The target was a CdiI immunity protein domain-containing protein from Eubacteriales.

Target sequence: MDESVQVKSIFNDFYVLFNANKGVLALYDKYKDSNLFMALIGNLDLAVESDANMIMKETYAFYKRYADRELSDEDWDAAVEDFKRINNAWDNQWCKEHMLELLGILEAQEKERKSKQVA

Starting minibinder sequence: NEEEYDEPDRIIAKILLDILKKQGLVDDDEESIKKEEEKLLKKVKDIRKEYRIRRKKRKSEFYVLFENYL

The predicted pose of the binder on its target:
């Protein structure tokens, strides 16, 4: 299972939920094992307090910037700075919760890569 | 606390119910809408509870560093 393909799929399907006719229960059946999806749906009441579409565009761009590649210490410093900047700019808990899940996905990818290198 | 869980659960359930009504997936009589809302409320409560459990189990270094941003 390619985590980056799943992240893209979740963002696409959740964006459609806001803007078109797609059943949320079908999305739950498809994505219930994803912590990212659970953060998006479980804080949905707070998404309506801000511009959810623009938030999602920015948080997905953040993920794409750092996903699927080796991250140097400088890359991690940049990711931390972007995380802080995005969350401070939107000041929205829905944004904060799923941004944290995205950062966790990036961290898990790096730990898996380092484990294979050491082994 | 119970009131905190009830209010966000109800708001999310109403958002999702409105989406289903626009999709024509809920009969438009009052009893059908009420039953669907109760089903969504139960599902949302389960989702939020499960997410909180998963969040507590995470031992990411970033969760420790960024608790002040949540």
């Amino acid at each position: 299972m390619d985590e980056s393909v799943q992240v893209k799929s979740i963002f696409n399907d959740f964006y459609v939920l806001f803007n078109a006719n797609k059943g949320v229960l079908a999305l739950y059946d498809k994505y219930k094992d994803s912590n990212l999806f659970m953060a998006l749906i479980g804080n949905l009441d707070l998404a309506v307090e801000s511009d959810a579409n623009m938030i999602m565009k920015e948080t997905y761009a953040f993920y794409k910037r750092y996903a699927d590649r080796e991250l140097s210490d400088e890359d991690w410093d940049a990711a931390v700075e972007d995380f802080k900047r995005i969350n401070n700019a939107w000041d929205n808990q829905w944004c904060k919760e799923h941004m944290l899940e995205l950062l966790g996905i990036l961290e898990a990818q790096e730990k898996e890569r380092k484990s294979k290198q050491v082994a | 606390n119970e009131e905190e869980y009830d209010e966000p659960d109800r708001i999310i359930a109403k958002i999702l119910l409105d989406i289903l009504k626009k999709q024509g997936l809920v009969d438009d009589d009052e009893e059908s809408i009420k039953k669907e809302e109760e089903k969504l409320l139960k599902k949302v409560k389960d989702i939020r509870k499960e997410y909180r459990i998963r969040r507590k189990k995470r031992k990411s270094e970033f969760y420790v560093l960024f608790e002040n941003y949540l």

All structures and binding effects described here were predicted by computation, and none was measured.

The first variant was F62Y/Y63F/F66L, in the binder's third helix. Phe62 had rested against target Trp76, Val80, Leu103 and Glu107, and Phe66 against target Phe83, Lys84 and Leu103. Tyr63 had touched target Leu100 and hydrogen-bonded to Glu101. Predicted binding improved, making this the reference, the design on which further mutations were built. Tyr62 kept target Trp76 and Val80, Phe63 lay against Leu100 and Glu101, and Leu66 met Val80 and Phe83. This largely hydrophobic surface apparently did not require a side-chain hydrogen bond from position 63.

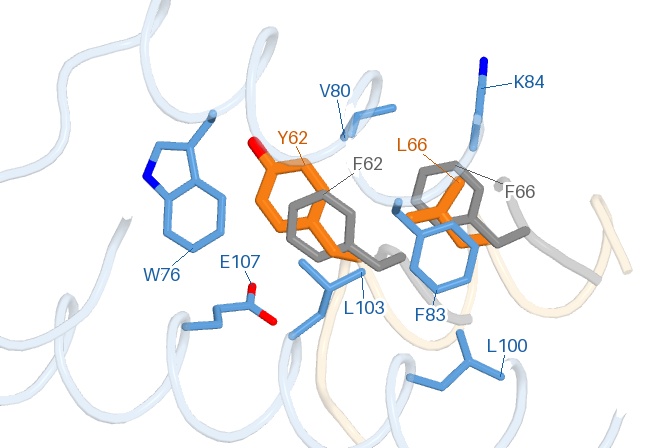
F62Y and F66L near target Trp76, Val80 and Phe83, with old side chains gray, new ones orange and target residues blue. Dashes in these pictures mark polar contacts in a single prediction; a bond that most other predictions lack is treated as absent in the text.

Next came I12L/Y62A/E67L. Ile12, in the first helix, had contacted target Gly42, Leu44 and Asp45, while Tyr62 covered target Trp76 and Val80 and Glu67 grazed target Leu100. The variant badly underperformed in silico. Leu12 kept the same partners, but Ala62 had only a backbone hydrogen bond to target Glu107, so lost aromatic packing was the likeliest cause.

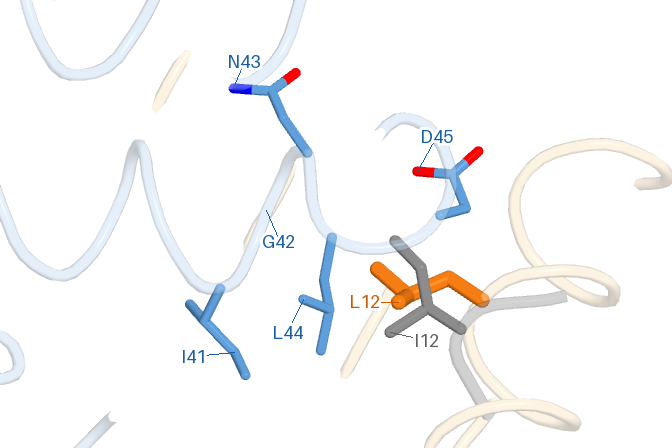
I12L beside target Gly42, Leu44 and Asp45.

I15Y/Y51Q changed Ile15, which sat on target Leu44 and Val48, and second-helix Tyr51, which touched target Met38 and Ala39 and hydrogen-bonded to Glu101. Predicted binding was greatly reduced. Tyr15 additionally reached target Phe18, while Gln51 lost target Glu101. Extra bulk at 15, the missing ring at 51, or both could have been responsible.

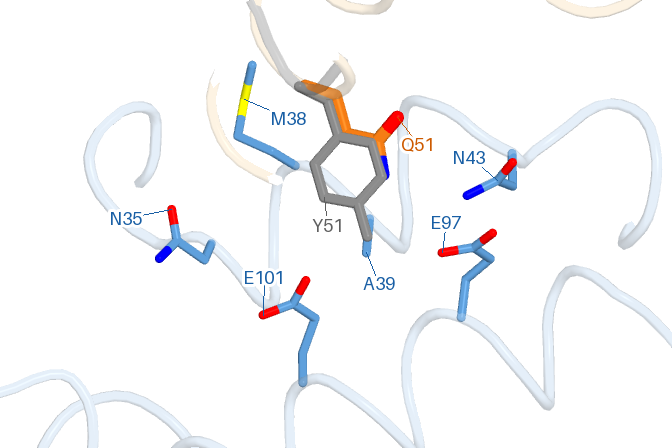
Y51Q with target Met38, Ala39 and Glu101.

Before R54L/S60G/E67D, second-helix Arg54 had hydrogen-bonded to target Asn35 and the Lys32 backbone, and loop residue Ser60 to target Glu107. Glu67 had brushed target Leu100. The mutations were predicted to destabilize the complex. Asp67 packed against that leucine, but Leu54 retained only target Met38 and Gly60 lost its bond, suggesting that the new packing could not replace the polar contacts.

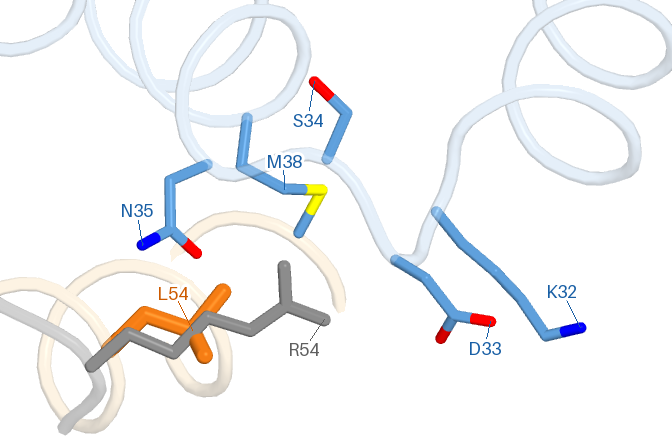
R54L near target Lys32, Asn35 and Met38.

Q23N/V64K shortened first-helix Gln23, which had hydrogen-bonded to the target's Ala20 backbone and touched Asn21, and charged Val64, which had no steady partner. It outperformed the reference in silico and replaced it. Asn23 kept the bond and Lys64 stayed free, so local contacts did not explain the gain. Elsewhere, binder Glu67, Tyr69 and Leu70 picked up target Lys96, Asn88 and Asn87, respectively.

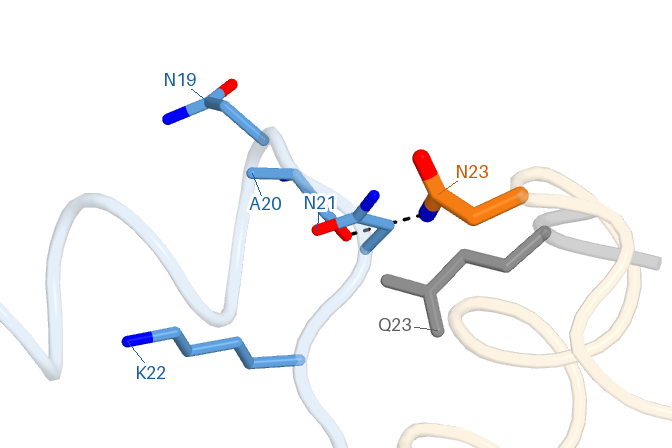
Q23N beside target Ala20 and Asn21.

In P8A/D46K/E67Q, the old Pro8 had skimmed target Asp45, Asp46 had lacked a regular partner, and Glu67's backbone had hydrogen-bonded to target Lys96. Predicted binding was reduced. That bond disappeared, and the binder's tail left target Asn87 and Asn88 as Leu70 moved onto target Lys96 and Leu100. No single mutation could be blamed.

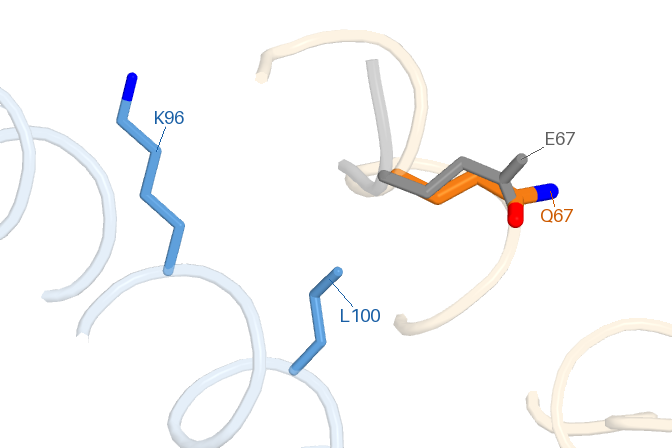
E67Q with target Lys96 and Leu100.

I11R/K43L replaced Ile11, which leaned on target Asp45, and second-helix Lys43, which lay along target Leu25 and Tyr28. Predicted binding was essentially unchanged, and the reference stayed. Arg11 formed a salt bridge with target Asp45 and Leu43 added target Val24, but losses elsewhere, including at target Leu17 and Asn88, may have offset these gains.

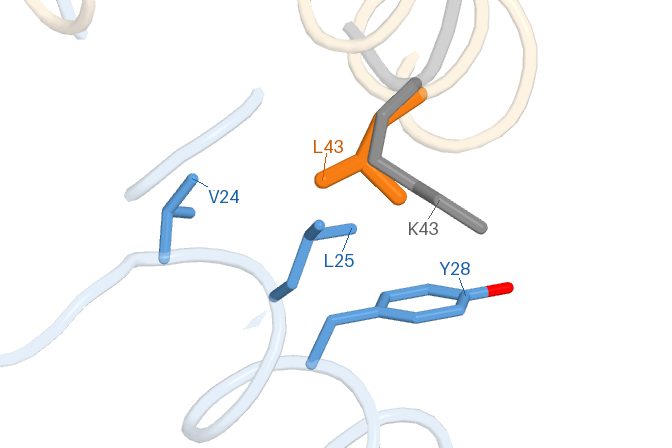
K43L against target Val24, Leu25 and Tyr28.

R55Q/R58D exchanged two arginines that had formed salt bridges with target Glu97 and Glu101, respectively. This was predicted to destabilize the complex severely. Gln55 hydrogen-bonded to target Glu97 and Asp58 to target Asn35, but both bridges were gone. The acidic patch probably needed positive partners, and an added carboxylate would tend to repel it.

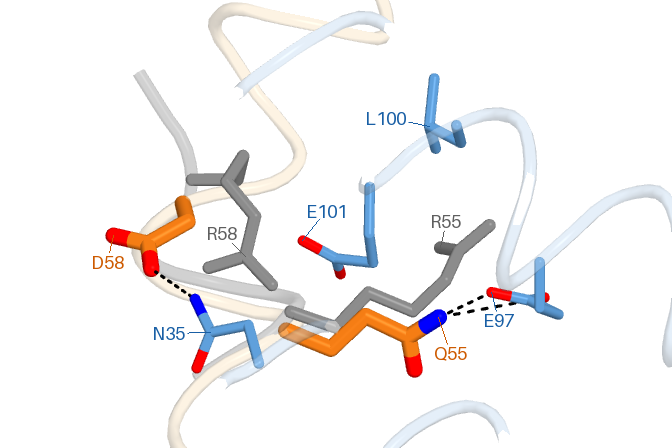
R55Q and R58D near target Asn35, Glu97 and Glu101.

I11P/Y51I/E61L altered all three helices. Ile11 had touched target Asp45, Tyr51 had engaged target Met38, Ala39 and Glu101, and Glu61 had made a backbone hydrogen bond to the like-charged target Glu107. The variant underperformed in silico. Leu61 kept its bond, but Ile51 held only target Met38 and Pro11 hardly reached Asp45. Those losses plausibly outweighed any relief from charge repulsion.

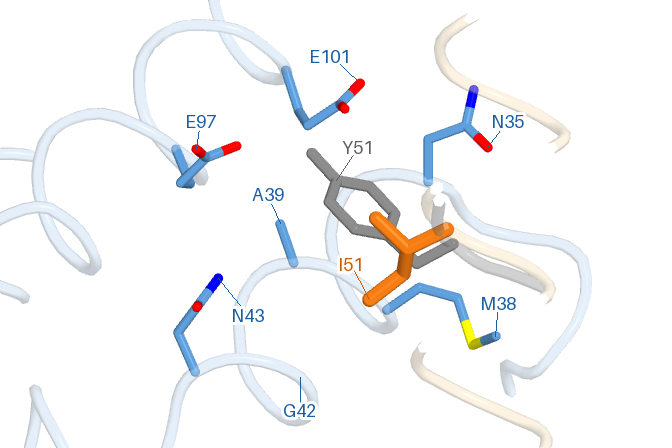
Y51I with target Met38, Ala39 and Glu101.

L25W/R54E/N68I reversed the charge of Arg54, the partner of target Lys32, Asn35 and Met38. In the binder's loops, Leu25 had grazed target Asn21 and Gly23, and Asn68 target Lys96. A large reduction in predicted binding followed. Trp25 settled on target Asn21 and Lys22, but Ile68 found no partner and Glu54 only brushed target Asn35. Losing the arginine's reach and hydrogen bond donors again looked costly.

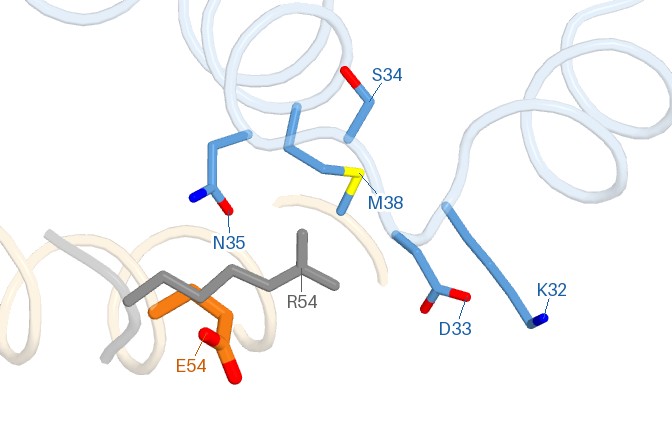
R54E beside target Lys32, Asn35 and Met38.

I11R/K43L/E61K revisited Ile11 on target Asp45 and Lys43 on target Leu25 and Tyr28, adding a charge reversal beside target Glu107. It was predicted to stabilize the complex and became the reference. Arg11 made its salt bridge, Leu43 kept both partners, and Lys61 kept the backbone bond. Since I11R/K43L alone had been neutral, E61K made the difference in this background, probably by removing repulsion from target Glu107.

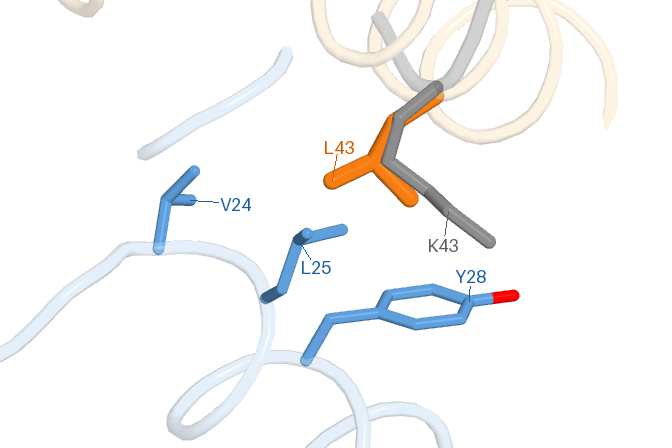
K43L alongside target Val24, Leu25 and Tyr28.

I12T/E37L changed Ile12, seated on target Gly42, Leu44 and Asp45, and Glu37, which had no steady contact. Predicted binding stayed about level, so neither was kept. Thr12 touched only target Leu44, and binder Tyr51 lost its bond to target Glu101, suggesting some tolerance at both sites.

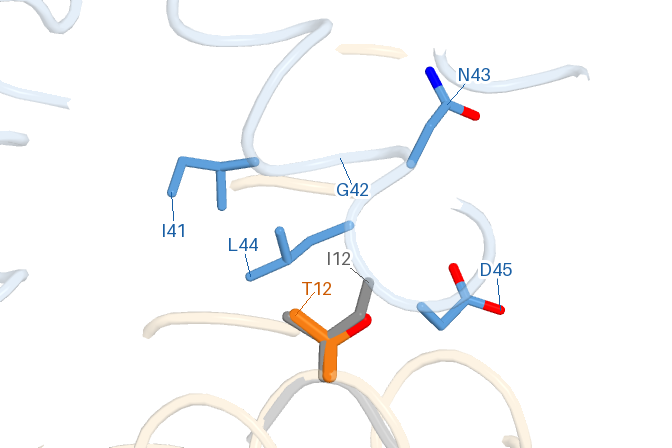
I12T near target Gly42, Leu44 and Asp45.

I12W/L16D/L20F altered the same isoleucine, along with Leu16, which nestled against target Val24 and Leu44, and Leu20, which skimmed target Gly23. Predicted binding was sharply reduced. The binder shifted, none of the new residues held a contact, and Arg11 lost its salt bridge. A charge facing hydrophobic residues, together with two bulky rings, probably unseated the first helix.

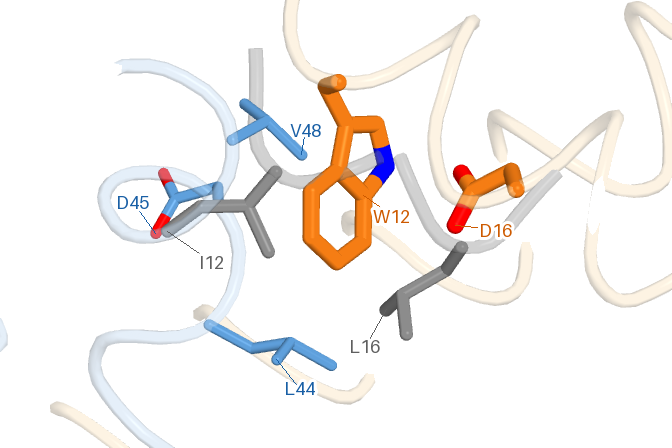
I12W and L16D near target Leu44, Asp45 and Val48, with the reference binder overlaid on the variant's pose.

R11E/Y62M/E67H replaced Arg11, paired with target Asp45; Tyr62, on target Trp76, Val80, Leu103 and Glu107; and Glu67, backbone-bonded to target Lys96. In silico, it underperformed by a wide margin. Glu11 faced a like charge, Met62 lost target Trp76, and His67 lost the backbone bond. Repulsion and poorer packing probably both contributed.

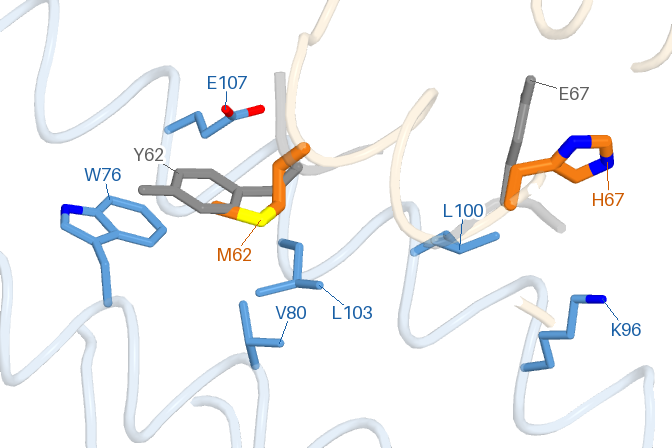
Y62M and E67H with target Trp76, Val80, Lys96 and Glu107.

Y51W/Y69W enlarged two rings. Tyr51 had covered target Met38 and Ala39 and hydrogen-bonded to Glu97 and Glu101. In the tail, Tyr69 had covered target Phe83 and Lys84 and bonded to Asn88 and Lys96. Predicted binding barely changed, and the reference stood. Both tryptophans lost the hydrogen bonds but kept most of the packing, with Trp51 adding target Asn43, so ring surface may have compensated.

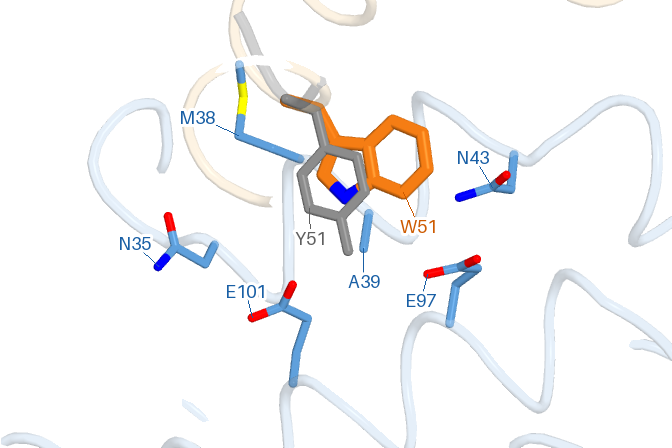
Y51W among target Met38, Ala39, Asn43 and Glu97.

I19A/S60G trimmed Ile19, which lightly touched target Leu17, Phe18 and Ala20, and Ser60, which hydrogen-bonded to target Glu107. Predicted binding improved, and this became the reference. Neither new residue made much contact, but binder Arg58 gained a hydrogen bond to target Asn35, Phe63's backbone bonded to target Glu107, and Leu66 reached target Lys84. Glycine may have let the loop settle, although its effect was not isolated. Its presence here also suggested that it had not been the main problem in R54L/S60G/E67D.

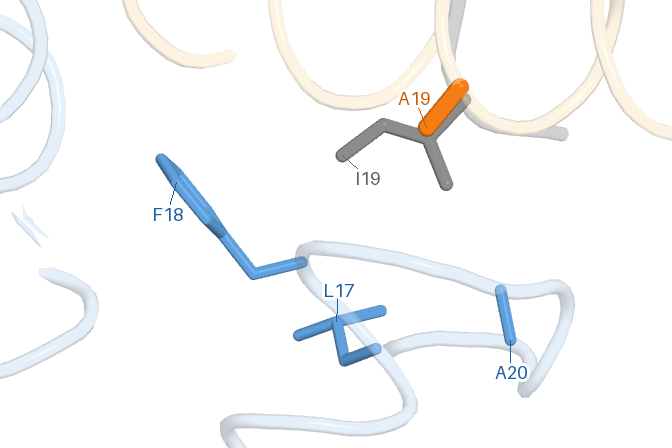
I19A beside target Leu17, Phe18 and Ala20.

Y51F/L66P/Y69W changed the tyrosines bonded to target Glu101 and Asn88, plus Leu66, which lay on target Val80, Phe83 and Lys84. The combination was predicted to destabilize the complex. Phe51 and Trp69 packed broadly, but Pro66 kept only target Lys84. Proline was the main suspect, since it gave up hydrophobic contacts and tends to distort helices.

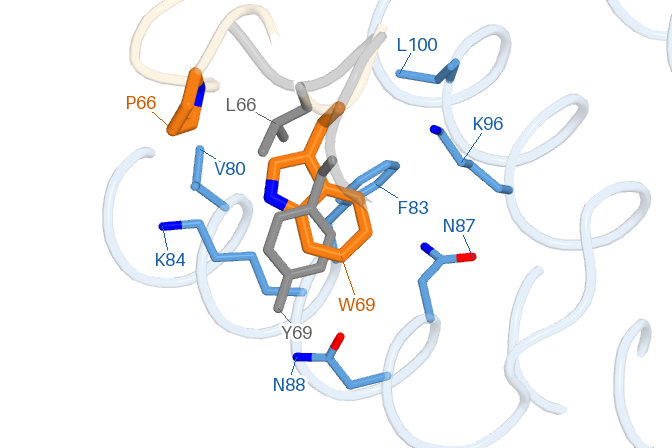
L66P and Y69W near target Val80, Phe83, Lys84 and Asn88.

D6T/N23Q altered Asp6, a loop residue without a steady partner, and reverted Asn23, which touched target Ala20 and Asn21. With predicted binding effectively unchanged, the reference was retained. Thr6 stayed free and Gln23 kept target Ala20, so either amide seemed acceptable at 23.

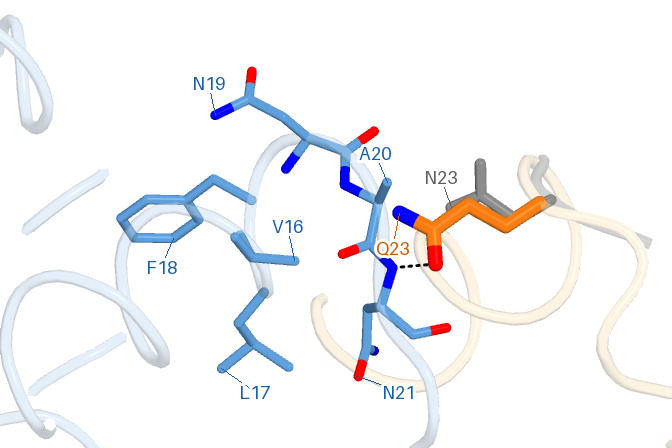
N23Q with target Ala20 and Asn21.

In L40F/E50R/L70V, the old Leu40 had grazed target Val24, Glu50 had rested on target Met38, and Leu70 on target Asn87. The variant underperformed in silico. Phe40 packed against target Val24 and Leu25, Arg50 bonded to the target's Lys32 backbone, and Val70 moved onto target Phe83, Lys96 and Leu100. However, binder Arg54 lost its own bond to Lys32, and packing on target Lys84 and Asn88 thinned. The new contacts may have displaced more useful ones.

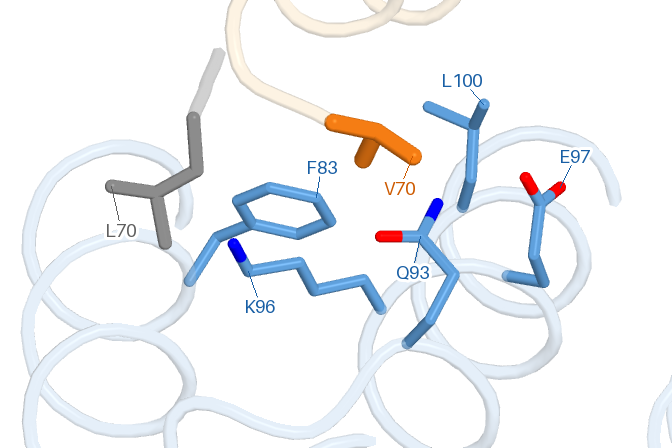
L70V near target Phe83, Lys96 and Leu100, with the reference binder overlaid on the variant's pose.

The best design overall was the reference established by I19A/S60G. It carried I11R/I19A/Q23N/K43L/S60G/E61K/F62Y/Y63F/V64K/F66L, far outperformed the start in silico, and had a confidently predicted interface.

Final sequence: NEEEYDEPDRRIAKILLDALKKNGLVDDDEESIKKEEEKLLKLVKDIRKEYRIRRKKRKGKYFKLLENYL

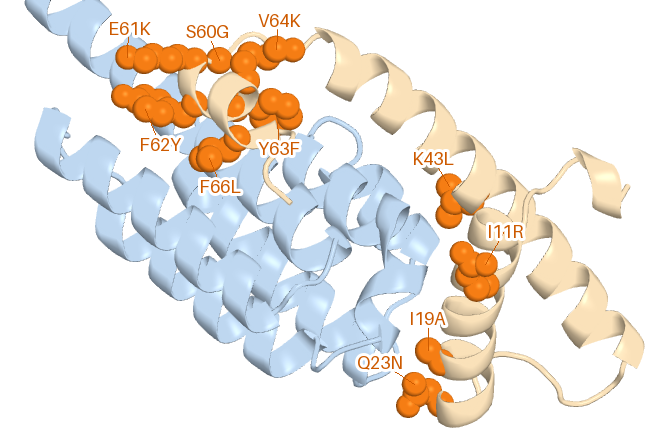
The whole final complex, with the target pale blue, the binder pale orange and side chains that differ from the start as orange spheres.

The predictions favored a binder with hydrophobic faces on all three helices. Ile12, Ile15 and Leu16 covered the area around target Leu44, while Leu43 and Ile47 met target Tyr28 and an aromatic residue at 51 lay over target Met38 and Ala39. A ring at 62 suited target Trp76 and Val80, Phe63 covered target Leu100, and Leu66 and Tyr69 shared target Phe83. Near the target's acids, the predictions favored positive charge: arginines at 55 and 58 for Glu97 and Glu101, and lysine at 61 beside Glu107. Arg11 was compatible with target Asp45, and Arg54 supplied hydrogen bonds to the target's Lys32 backbone and Asn35.

The predictions disfavored variants with acidic residues at binder positions 11, 16, 54 or 58, no ring at 51 or 62, bulky aromatics at 12 or 15, or proline within an interface helix. Those mutations always came with others, so each individual warning remains an inference.